# Tuning a nanobody against a lipocalin-like protein

The target is a lipocalin-like domain-containing protein from Bacteroidota. The binding site spans strands bearing tyrosines and charged side chains, with loops at its edges.

Target sequence: MKRTTCLCIVFFLALFTTSCQKNFNHYRELAYGKWELVSVDGAAPAAGEQLYFKTSTSVSLTREGIAYDGQYQFYSNVLTTYFEKYQNLYQEWRIQVMKDSLMRAVVELREMNSDTLDTGSILEYRKIPL

Starting nanobody (VHH): QVQLQESGGGLVQAGGSLRLSCAASGSGIRIINAGWYRQAPGKQRELVAHSIDNIGTNYADSVKGRFTISRDNAKNTVYLQMNSLKPEDTAVYYCNARILDADDNSNRYWGQGTQVTVSS

Backbone model:
């Protein structure tokens, strides 16, 4: 362990700033843009769905050509979304993969109004052009 | 080592009030989102109220205007104020919360439940 000297600290700081970059807001930065649902548990989705992460806190859900505005947050690798005008749809997703144009996540909580829906589904989205 | 402990349940007459508490144990934790759920005998568990951090609250239609979810982050405690109670509110009430621990792991926990019985 190197708890010594200013030279070691400067050298380690340079290495840490290049290789130990903190993961704050990483998922939010990767999320910006529009995503299309392409897989539910390895199968084609029953209906089309798009997510559009528009700002640092706003997201839009499009289903059957209708867009619903909502809000999102990342807490670690967990995405939270809420769409009040889409039956108070509330979801928590654990991100498994988020790089390039692929997002894969496990649904850990899904609620619509007062109904708790099935969880454990693995969803995949691909980033698409605006 | 994170645990949720409900308290405040009991027997109350219709029209009365109860306040449920849900205390989260653990050092350096942060409650992100929390909710109250209930399950009556022979029925499925249902959402009662949900506090969504920095976004808002969501209530089941059957409790809107009567129940209020709130929290005290300094005490790591979530509350459910239940007013104008009805016999139909009789159930076991469960606390559920997503908690960020000191190592930035985000997990969801359930309490063991507290009985609420509303007599007519």
């Amino acid at each position: 362990m190197k708890r010594t000297t200013c030279l070691c600290i400067v050298f380690f700081l340079a290495l840490f700033t290049t290789s130990c970059q903190k993961n704050f807001n990483h998922y939010r930065e990767l999320a910006y843009g529009k995503w299309e649902l392409v897989s539910v548990d390895g199968a084609a989705p029953a209906a089309g769905e798009q997510l559009y992460f528009k700002t640092s806190t706003s997201v839009s859900l499009t289903r059957e050509g209708i867009a619903y505005d909502g809000q999102y947050q990342f807490y670690s690798n967990v995405l939270t979304t809420y769409f009040e005008k889409y039956q108070n749809l509330y979801q928590e997703w654990r991100i498994q993969v988020m790089k390039d144009s692929l997002m894969r996540a496990v649904v850990e909580l899904r609620e619509m109004n007062s109904d708790t829906l099935d969880t454990g589904s693995i969803l995949e989205y691909r980033k698409i052009p605006l | 080592q994170v645990q949720l402990q409900e308290s405040g349940g009991g027997l109350v007459q219709a029209g009365g009030s109860l306040r449920l508490s849900c205390a989260a144990s653990g050092s350096g934790i942060r409650i992100i989102n929390a909710g109250w759920y209930r399950q009556a005998p022979g029925k499925q568990r249902e959402l009662v109220a949900h506090s969504i951090d920095n976004i808002g609250t969501n209530y089941a239609d059957s409790v809107k205007g009567r129940f209020t979810i709130s929290r005290d982050n300094a005490k790591n405690t979530v509350y459910l104020q239940m007013n104008s109670l009805k016999p139909e509110d009789t159930a076991v009430y469960y606390c559920n919360a997503r908690i960020l621990d000191a190592d930035d792991n985000s997990n969801r926990y359930w309490g063991q439940g507290t009985q609420v019985t509303v007599s007519s």

Every structure here, and every verdict on whether a mutation helps, hurts or leaves binding alone, is computed rather than measured. Residues are numbered sequentially along each chain, without an antibody numbering scheme. Each candidate is made from, and compared with, the best nanobody so far, called the working design.

## 1. N33→V and R108→H

The binder's N33, in CDR1, hydrogen-bonds to target Y90 and E92. Its R108, in CDR3, forms a salt bridge with E92 and rests against target L109. Can N33→V with R108→H out-bind the starting design?

No, it is predicted to fall far short. V33 only lies against Y90, while H108 touches and hydrogen-bonds to E92. Taking both a hydrogen-bond donor and a positive partner from that glutamate is probably costly.

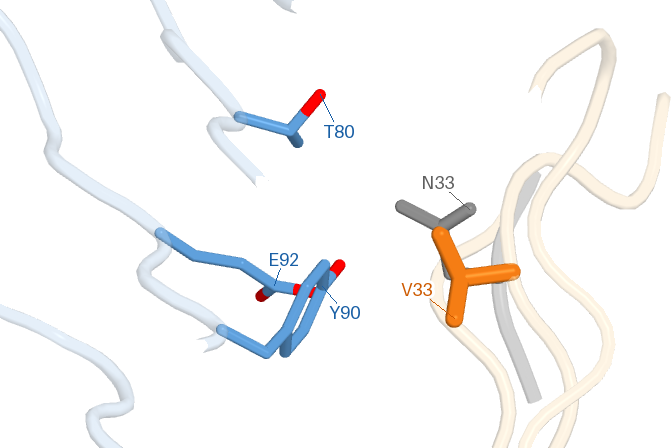
N33→V, with the old side chain gray, the new one orange, and target T80, Y90 and E92 blue. In every panel, a dashed line is a polar contact in that particular model; the discussion ignores those that don't recur across predictions.

## 2. N58→I and R98→M

In CDR2, N58 touches target N88. In CDR3, R98 contacts target V78 and pairs with E92 and E108, close to the like-charged R94. What do N58→I and R98→M do to binding?

Predicted binding is about the same, so neither is kept. The pose shifts, I58 adds target N113, and M98 meets target Y75, T80 and E92. New packing and less repulsion may offset the lost salt bridges.

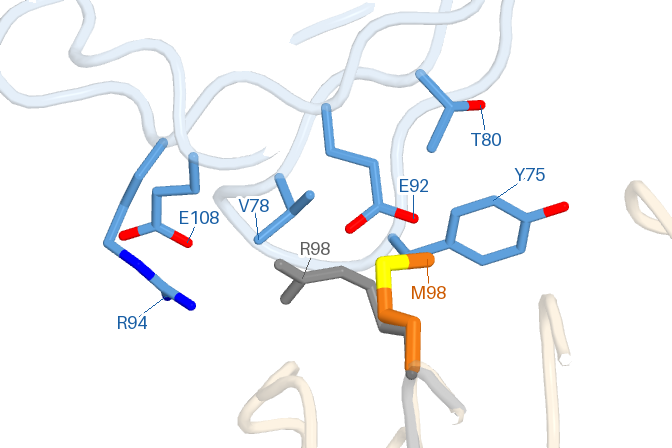
R98→M among target Y75, V78, T80, E92, R94 and E108.

## 3. G56→P and N105→D

Neither G56 in CDR2 nor N105 in CDR3 has a lasting contact with the target. Does the nanobody bind more tightly with G56→P and N105→D?

Yes, it is predicted to, and this becomes the working design. P56 settles against target Q71 and Y82, while D105 only grazes target K2. Proline may add surface and stiffen the loop, though the two mutations' effects cannot be separated.

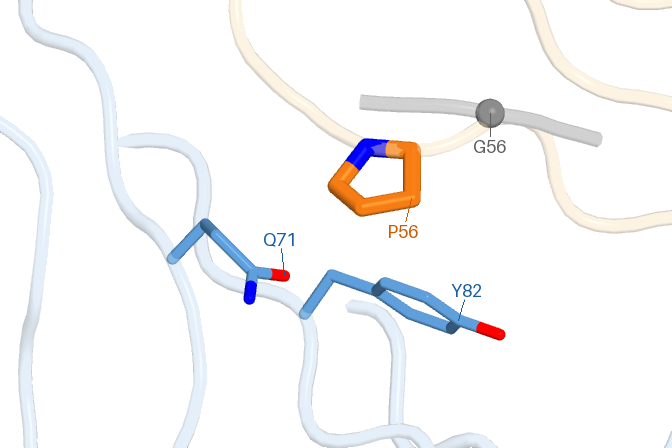
G56→P beside target Q71 and Y82.

## 4. N58→Y and L100→D

The binder's N58 now touches target Y82 and N88, and L100 in CDR3 brushes target S76. Does binding drop with N58→Y and L100→D?

No, predicted binding climbs, and both are kept. Y58 lies against target N88 and N113 and hydrogen-bonds to S114, including its backbone. D100 pairs with target R3 and hydrogen-bonds to Y75. The binder's D105 also gains a salt bridge to target R94. Tyrosine's reach and better charge matching plausibly both contribute.

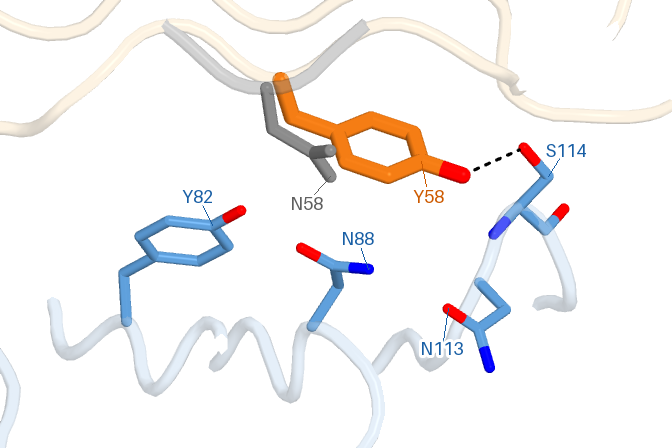
N58→Y with target Y82, N88, N113 and S114.

## 5. Y58→T and R98→K

The binder's Y58 holds the target loop around S114, and its R98 bridges to target E92 and E108. True or false: Y58→T with R98→K binds about as well as the working design?

False; computed binding is far worse. K98 keeps both salt bridges, but T58 touches only target Y82, and framework L47 loses its backbone hydrogen bond to S114. Letting go of that loop seems the likelier cause.

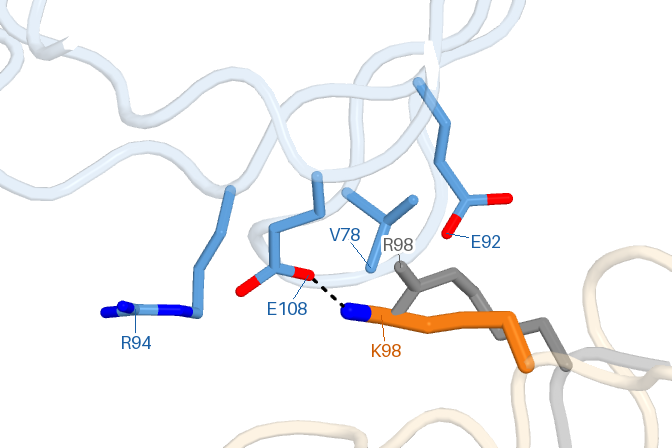
R98→K near target V78, E92, R94 and E108.

## 6. D103→S and D104→R

These CDR3 aspartates have no consistent partner on the target. Can D103→S with D104→R out-bind the working design?

No, the prediction is a tie, and the working design stands. Neither replacement finds a partner, which may be why such a large change in charge matters so little.

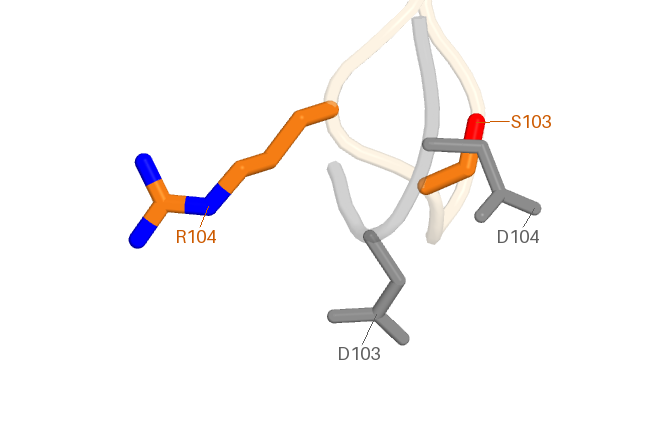
D103→S and D104→R, with no target residue close enough to draw.

## 7. Y58→N and D105→N

The binder's Y58 hydrogen-bonds to target S114, and its D105 pairs with target R94. What follows from restoring the original residues with Y58→N and D105→N?

Predicted binding is reduced. N58 falls back to target Y82 and N88, and N105 has no stable contact. The shorter reach at one position and the missing charge at the other could each matter.

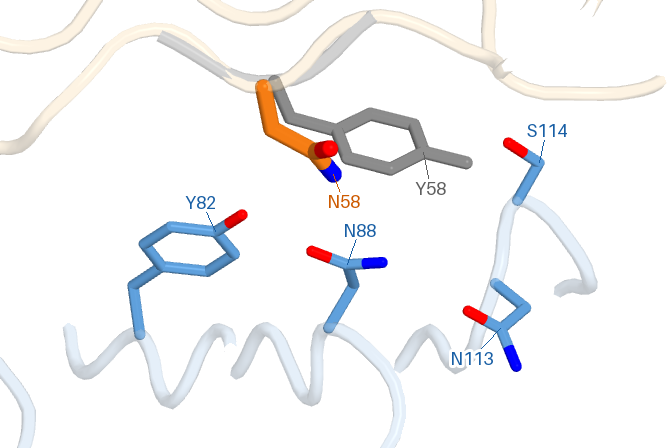
Y58→N with target Y82, N88, N113 and S114.

## 8. I32→V and D105→N

In CDR1, I32 leans on target Y75, while the binder's D105 bridges to target R94. Do I32→V and D105→N give tighter binding?

No, modelled binding is weaker. V32 still meets Y75, but N105 releases R94. The lost salt bridge is a reasonable suspect, although the binder's R30 and N33 shed contacts too.

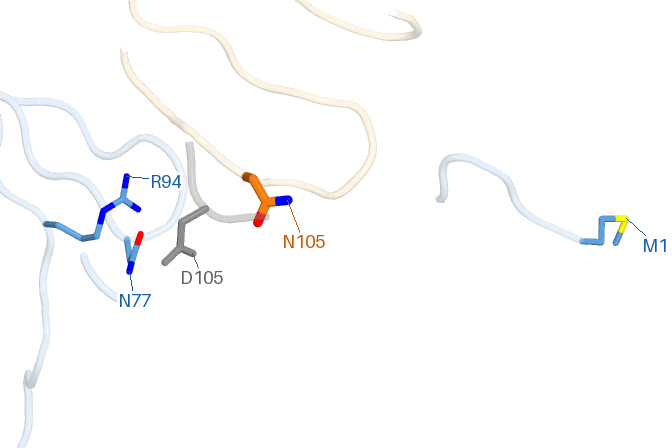
D105→N near target M1, N77 and R94.

## 9. D105→Q and N107→E

Target R94 pairs with the binder's D105 and is only brushed by N107, also in CDR3. Does binding drop with D105→Q and N107→E?

No, it is predicted to hold steady, and the working design stays. Q105 scarcely reaches R94, but E107 takes over the salt bridge. This suggests that R94's acidic partner can come from either position.

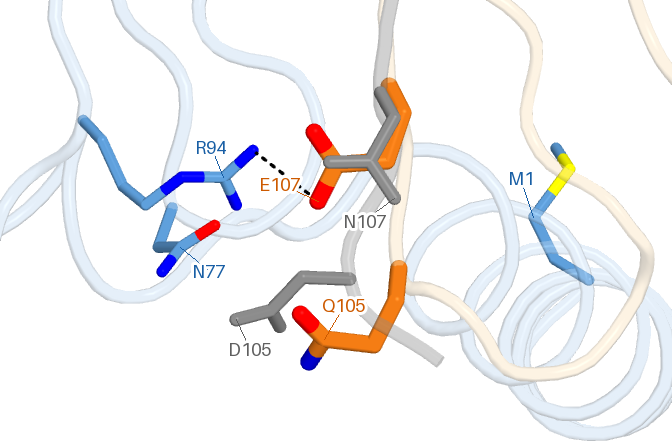
D105→Q and N107→E with target M1, N77 and R94.

## 10. P56→Y and R108→N

The binder's P56 sits against target Q71 and Y82, and its R108 engages target E92 and L109. Is it true that P56→Y with R108→N leaves binding about equal?

No, it is predicted to be far worse. The pose shifts. Y56 keeps proline's partners, but neighboring I55 loses target T80 and Y82, and N108 retains only a hydrogen bond to E92. Crowding in CDR2 and the lost charge may both hurt.

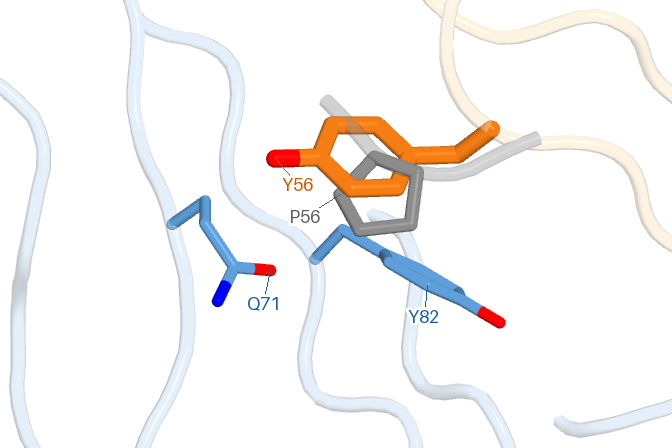
P56→Y beside target Q71 and Y82.

## 11. H50→R and S106→T

In CDR2, H50 rests on target Y90 and hydrogen-bonds to E111. In CDR3, S106 makes a backbone hydrogen bond to target R94. Can H50→R with S106→T out-bind the working design?

Yes, by prediction it can, and both carry forward. R50 keeps Y90 and forms a salt bridge with E111. T106 keeps the backbone bond and adds target Y75, while the binder's D100 gains a salt bridge to target K22. Arginine's charge and threonine's extra methyl group probably suit their neighbors.

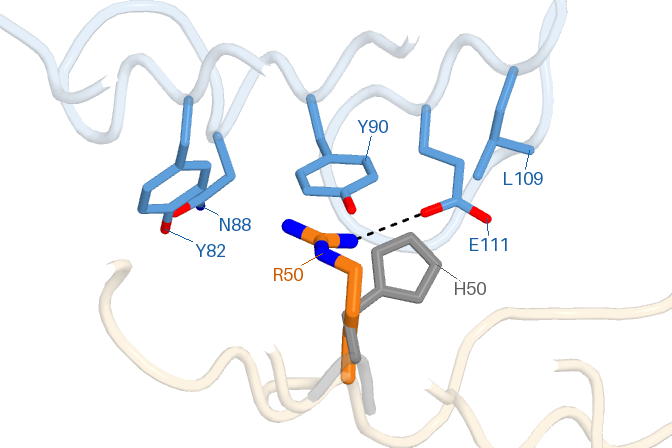
H50→R among target Y82, N88, Y90, L109 and E111.

## 12. Y58→N and A102→W

The binder's Y58 spans target N88, N113 and S114, while A102 in CDR3 skims target T4 and K22. How do Y58→N and A102→W affect binding?

Computed binding declines. N58 contacts only target Y82, and W102 merely grazes target R3 and Y75. The large new ring apparently cannot make up for releasing the S114 loop.

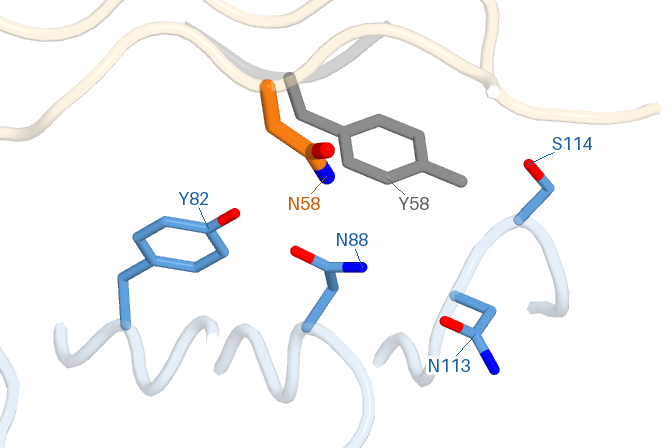
Y58→N beside target Y82, N88, N113 and S114.

## 13. P56→F and D101→E

The binder's P56 contacts target Q71 and Y82, whereas D101 in CDR3 has no regular partner. Is binding tighter with P56→F and D101→E?

No, it is predicted to weaken. F56 touches the same residues and E101 stays free, so their contacts do not explain the result. Nearby I52 changes partners, hinting that proline helps shape CDR2.

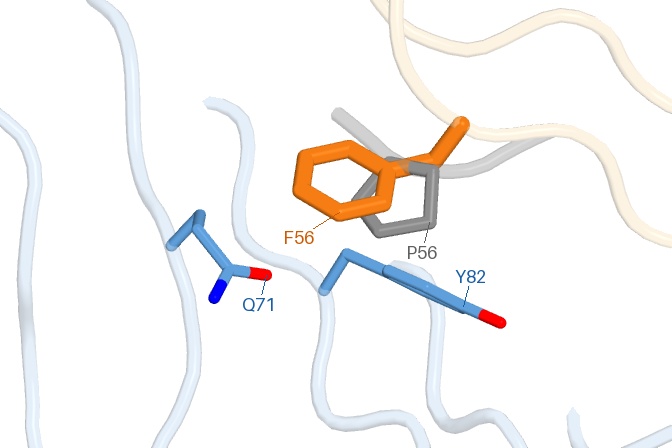
P56→F with target Q71 and Y82.

## 14. I55→V and D105→Q

In CDR2, I55 fits against target T80 and Y82. The binder's D105 pairs with target R94 and hydrogen-bonds to N77. Does binding drop with I55→V and D105→Q?

Yes, modelled binding drops. The shorter V55 loses T80, and Q105 holds neither of aspartate's partners. Unlike in candidate 9, no new acid steps in for R94, which may compound the thinner packing.

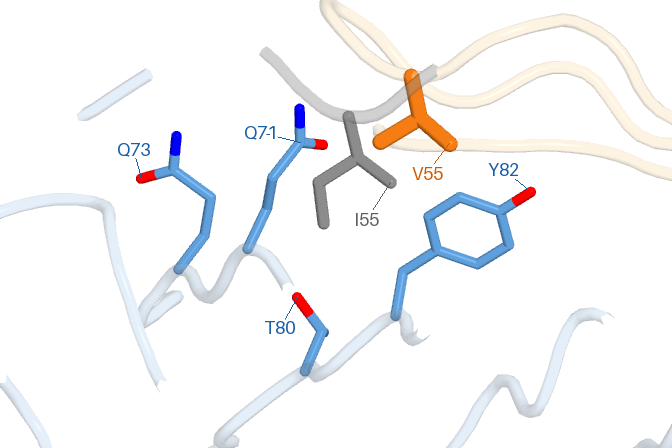
I55→V near target Q71, Q73, T80 and Y82.

## 15. G28→F and A102→Y

G28 in CDR1 has no settled target contact, and the binder's A102 lightly touches target T4 and K22. True or false: G28→F with A102→Y roughly matches the working design?

True, predicted binding is about equal, and neither is adopted. F28 finds no partner, and Y102 only skims target K22 and Y75. Aromatic bulk seems to offer little at the fringe of the interface.

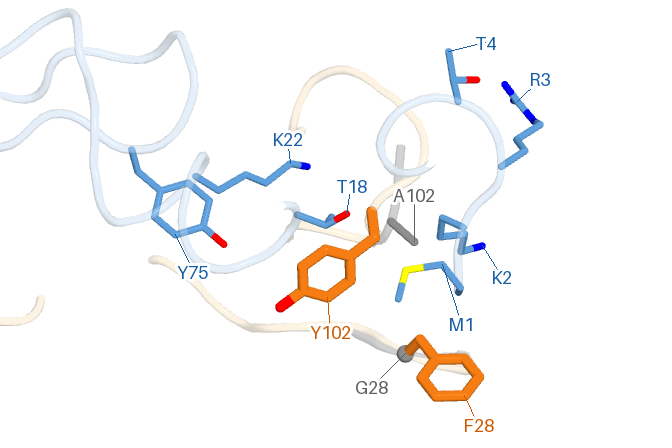
A102→Y and G28→F, with target residues including T4, K22 and Y75.

## 16. R50→Y and D103→P

The binder's R50 rests on target Y90 and pairs with E111, and its D103 now makes a backbone hydrogen bond to target K22. Can R50→Y with D103→P beat the working design?

No, predicted binding falls far short. Y50 contacts target Y90, L109 and E92 but gives up the E111 salt bridge, and P103 loses K22. The pose shifts and other CDR2 contacts break, suggesting that arginine helps seat this loop, though the proline may also contribute.

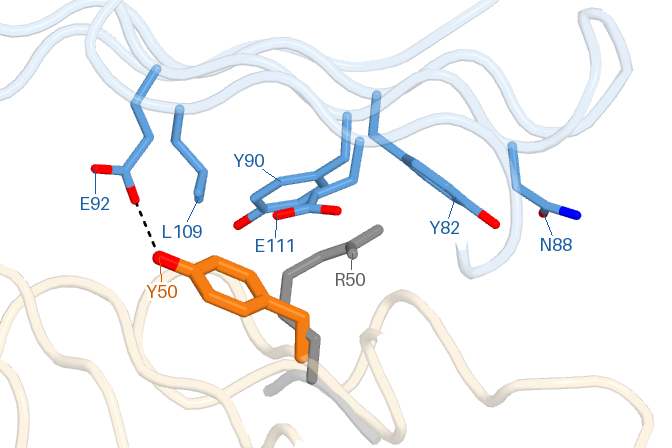
R50→Y among target Y82, N88, Y90, E92, L109 and E111.

## 17. I32→M and Y58→S

The binder's I32 touches target Y75, and its Y58 grips target N88, N113 and S114. What is the effect of I32→M with Y58→S?

Predicted binding is greatly reduced. M32 keeps Y75, but S58 only brushes target Y82, and the binder's L47 loses its backbone bond to S114. As with threonine, a hydroxyl on a short side chain seems a poor substitute for tyrosine.

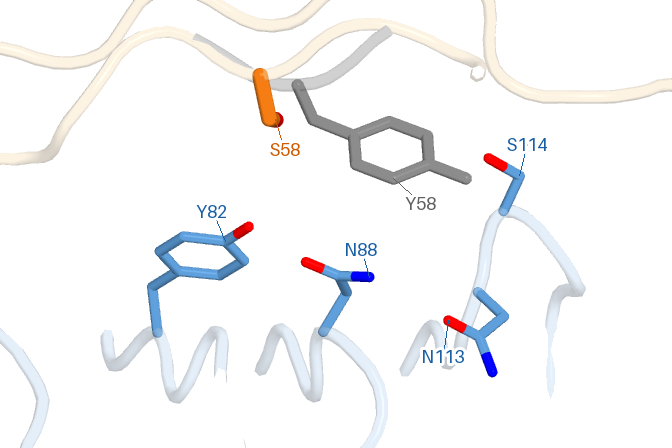
Y58→S with target Y82, N88, N113 and S114.

## The resulting design

The best design is candidate 11, which carries G56→P, N105→D, N58→Y, L100→D, H50→R and S106→T. It is predicted to bind far better than the start, and its interface is modelled with confidence.

Final sequence: QVQLQESGGGLVQAGGSLRLSCAASGSGIRIINAGWYRQAPGKQRELVARSIDNIPTYYADSVKGRFTISRDNAKNTVYLQMNSLKPEDTAVYYCNARIDDADDDTNRYWGQGTQVTVSS

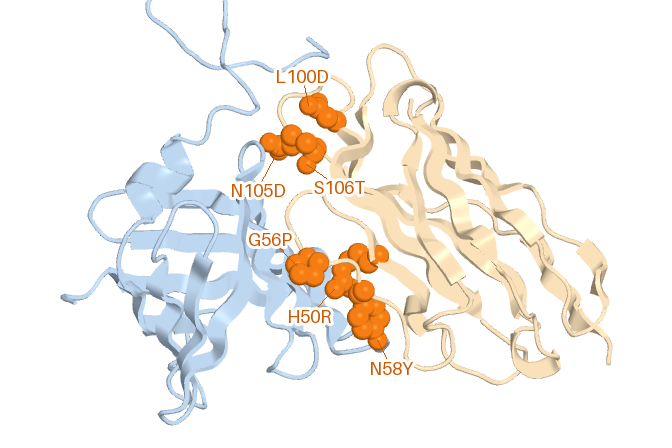
The final complex, with the target pale blue, the binder pale orange, and side chains that differ from the start as orange spheres.

## What this target wants

Because mutations come in pairs, lessons about single positions are inferences. In CDR2, the predictions favor tyrosine at 58 to reach the target's S114 loop, alongside framework L47. They also favor arginine at 50 facing target E111, with isoleucine at 55 and proline at 56 against the patch around target Y82.

In CDR3, they favor matched charges: arginine at 108 for target E92, an acid at 105 or 107 for target R94, and aspartate at 100 near target K22 and Y75. The binder's I32 and T106 add packing on Y75, and its N33 donates a hydrogen bond to E92. Binder R98 pairs with target E92 and E108, although a candidate with methionine there ties.

The predictions discourage short polar residues at binder position 58, aromatic replacements for P56 or R50, removing the charge at 108, and leaving target R94 without an acidic partner. They show no gain from adding bulk or changing charge at peripheral binder positions such as 28, 102 and 104.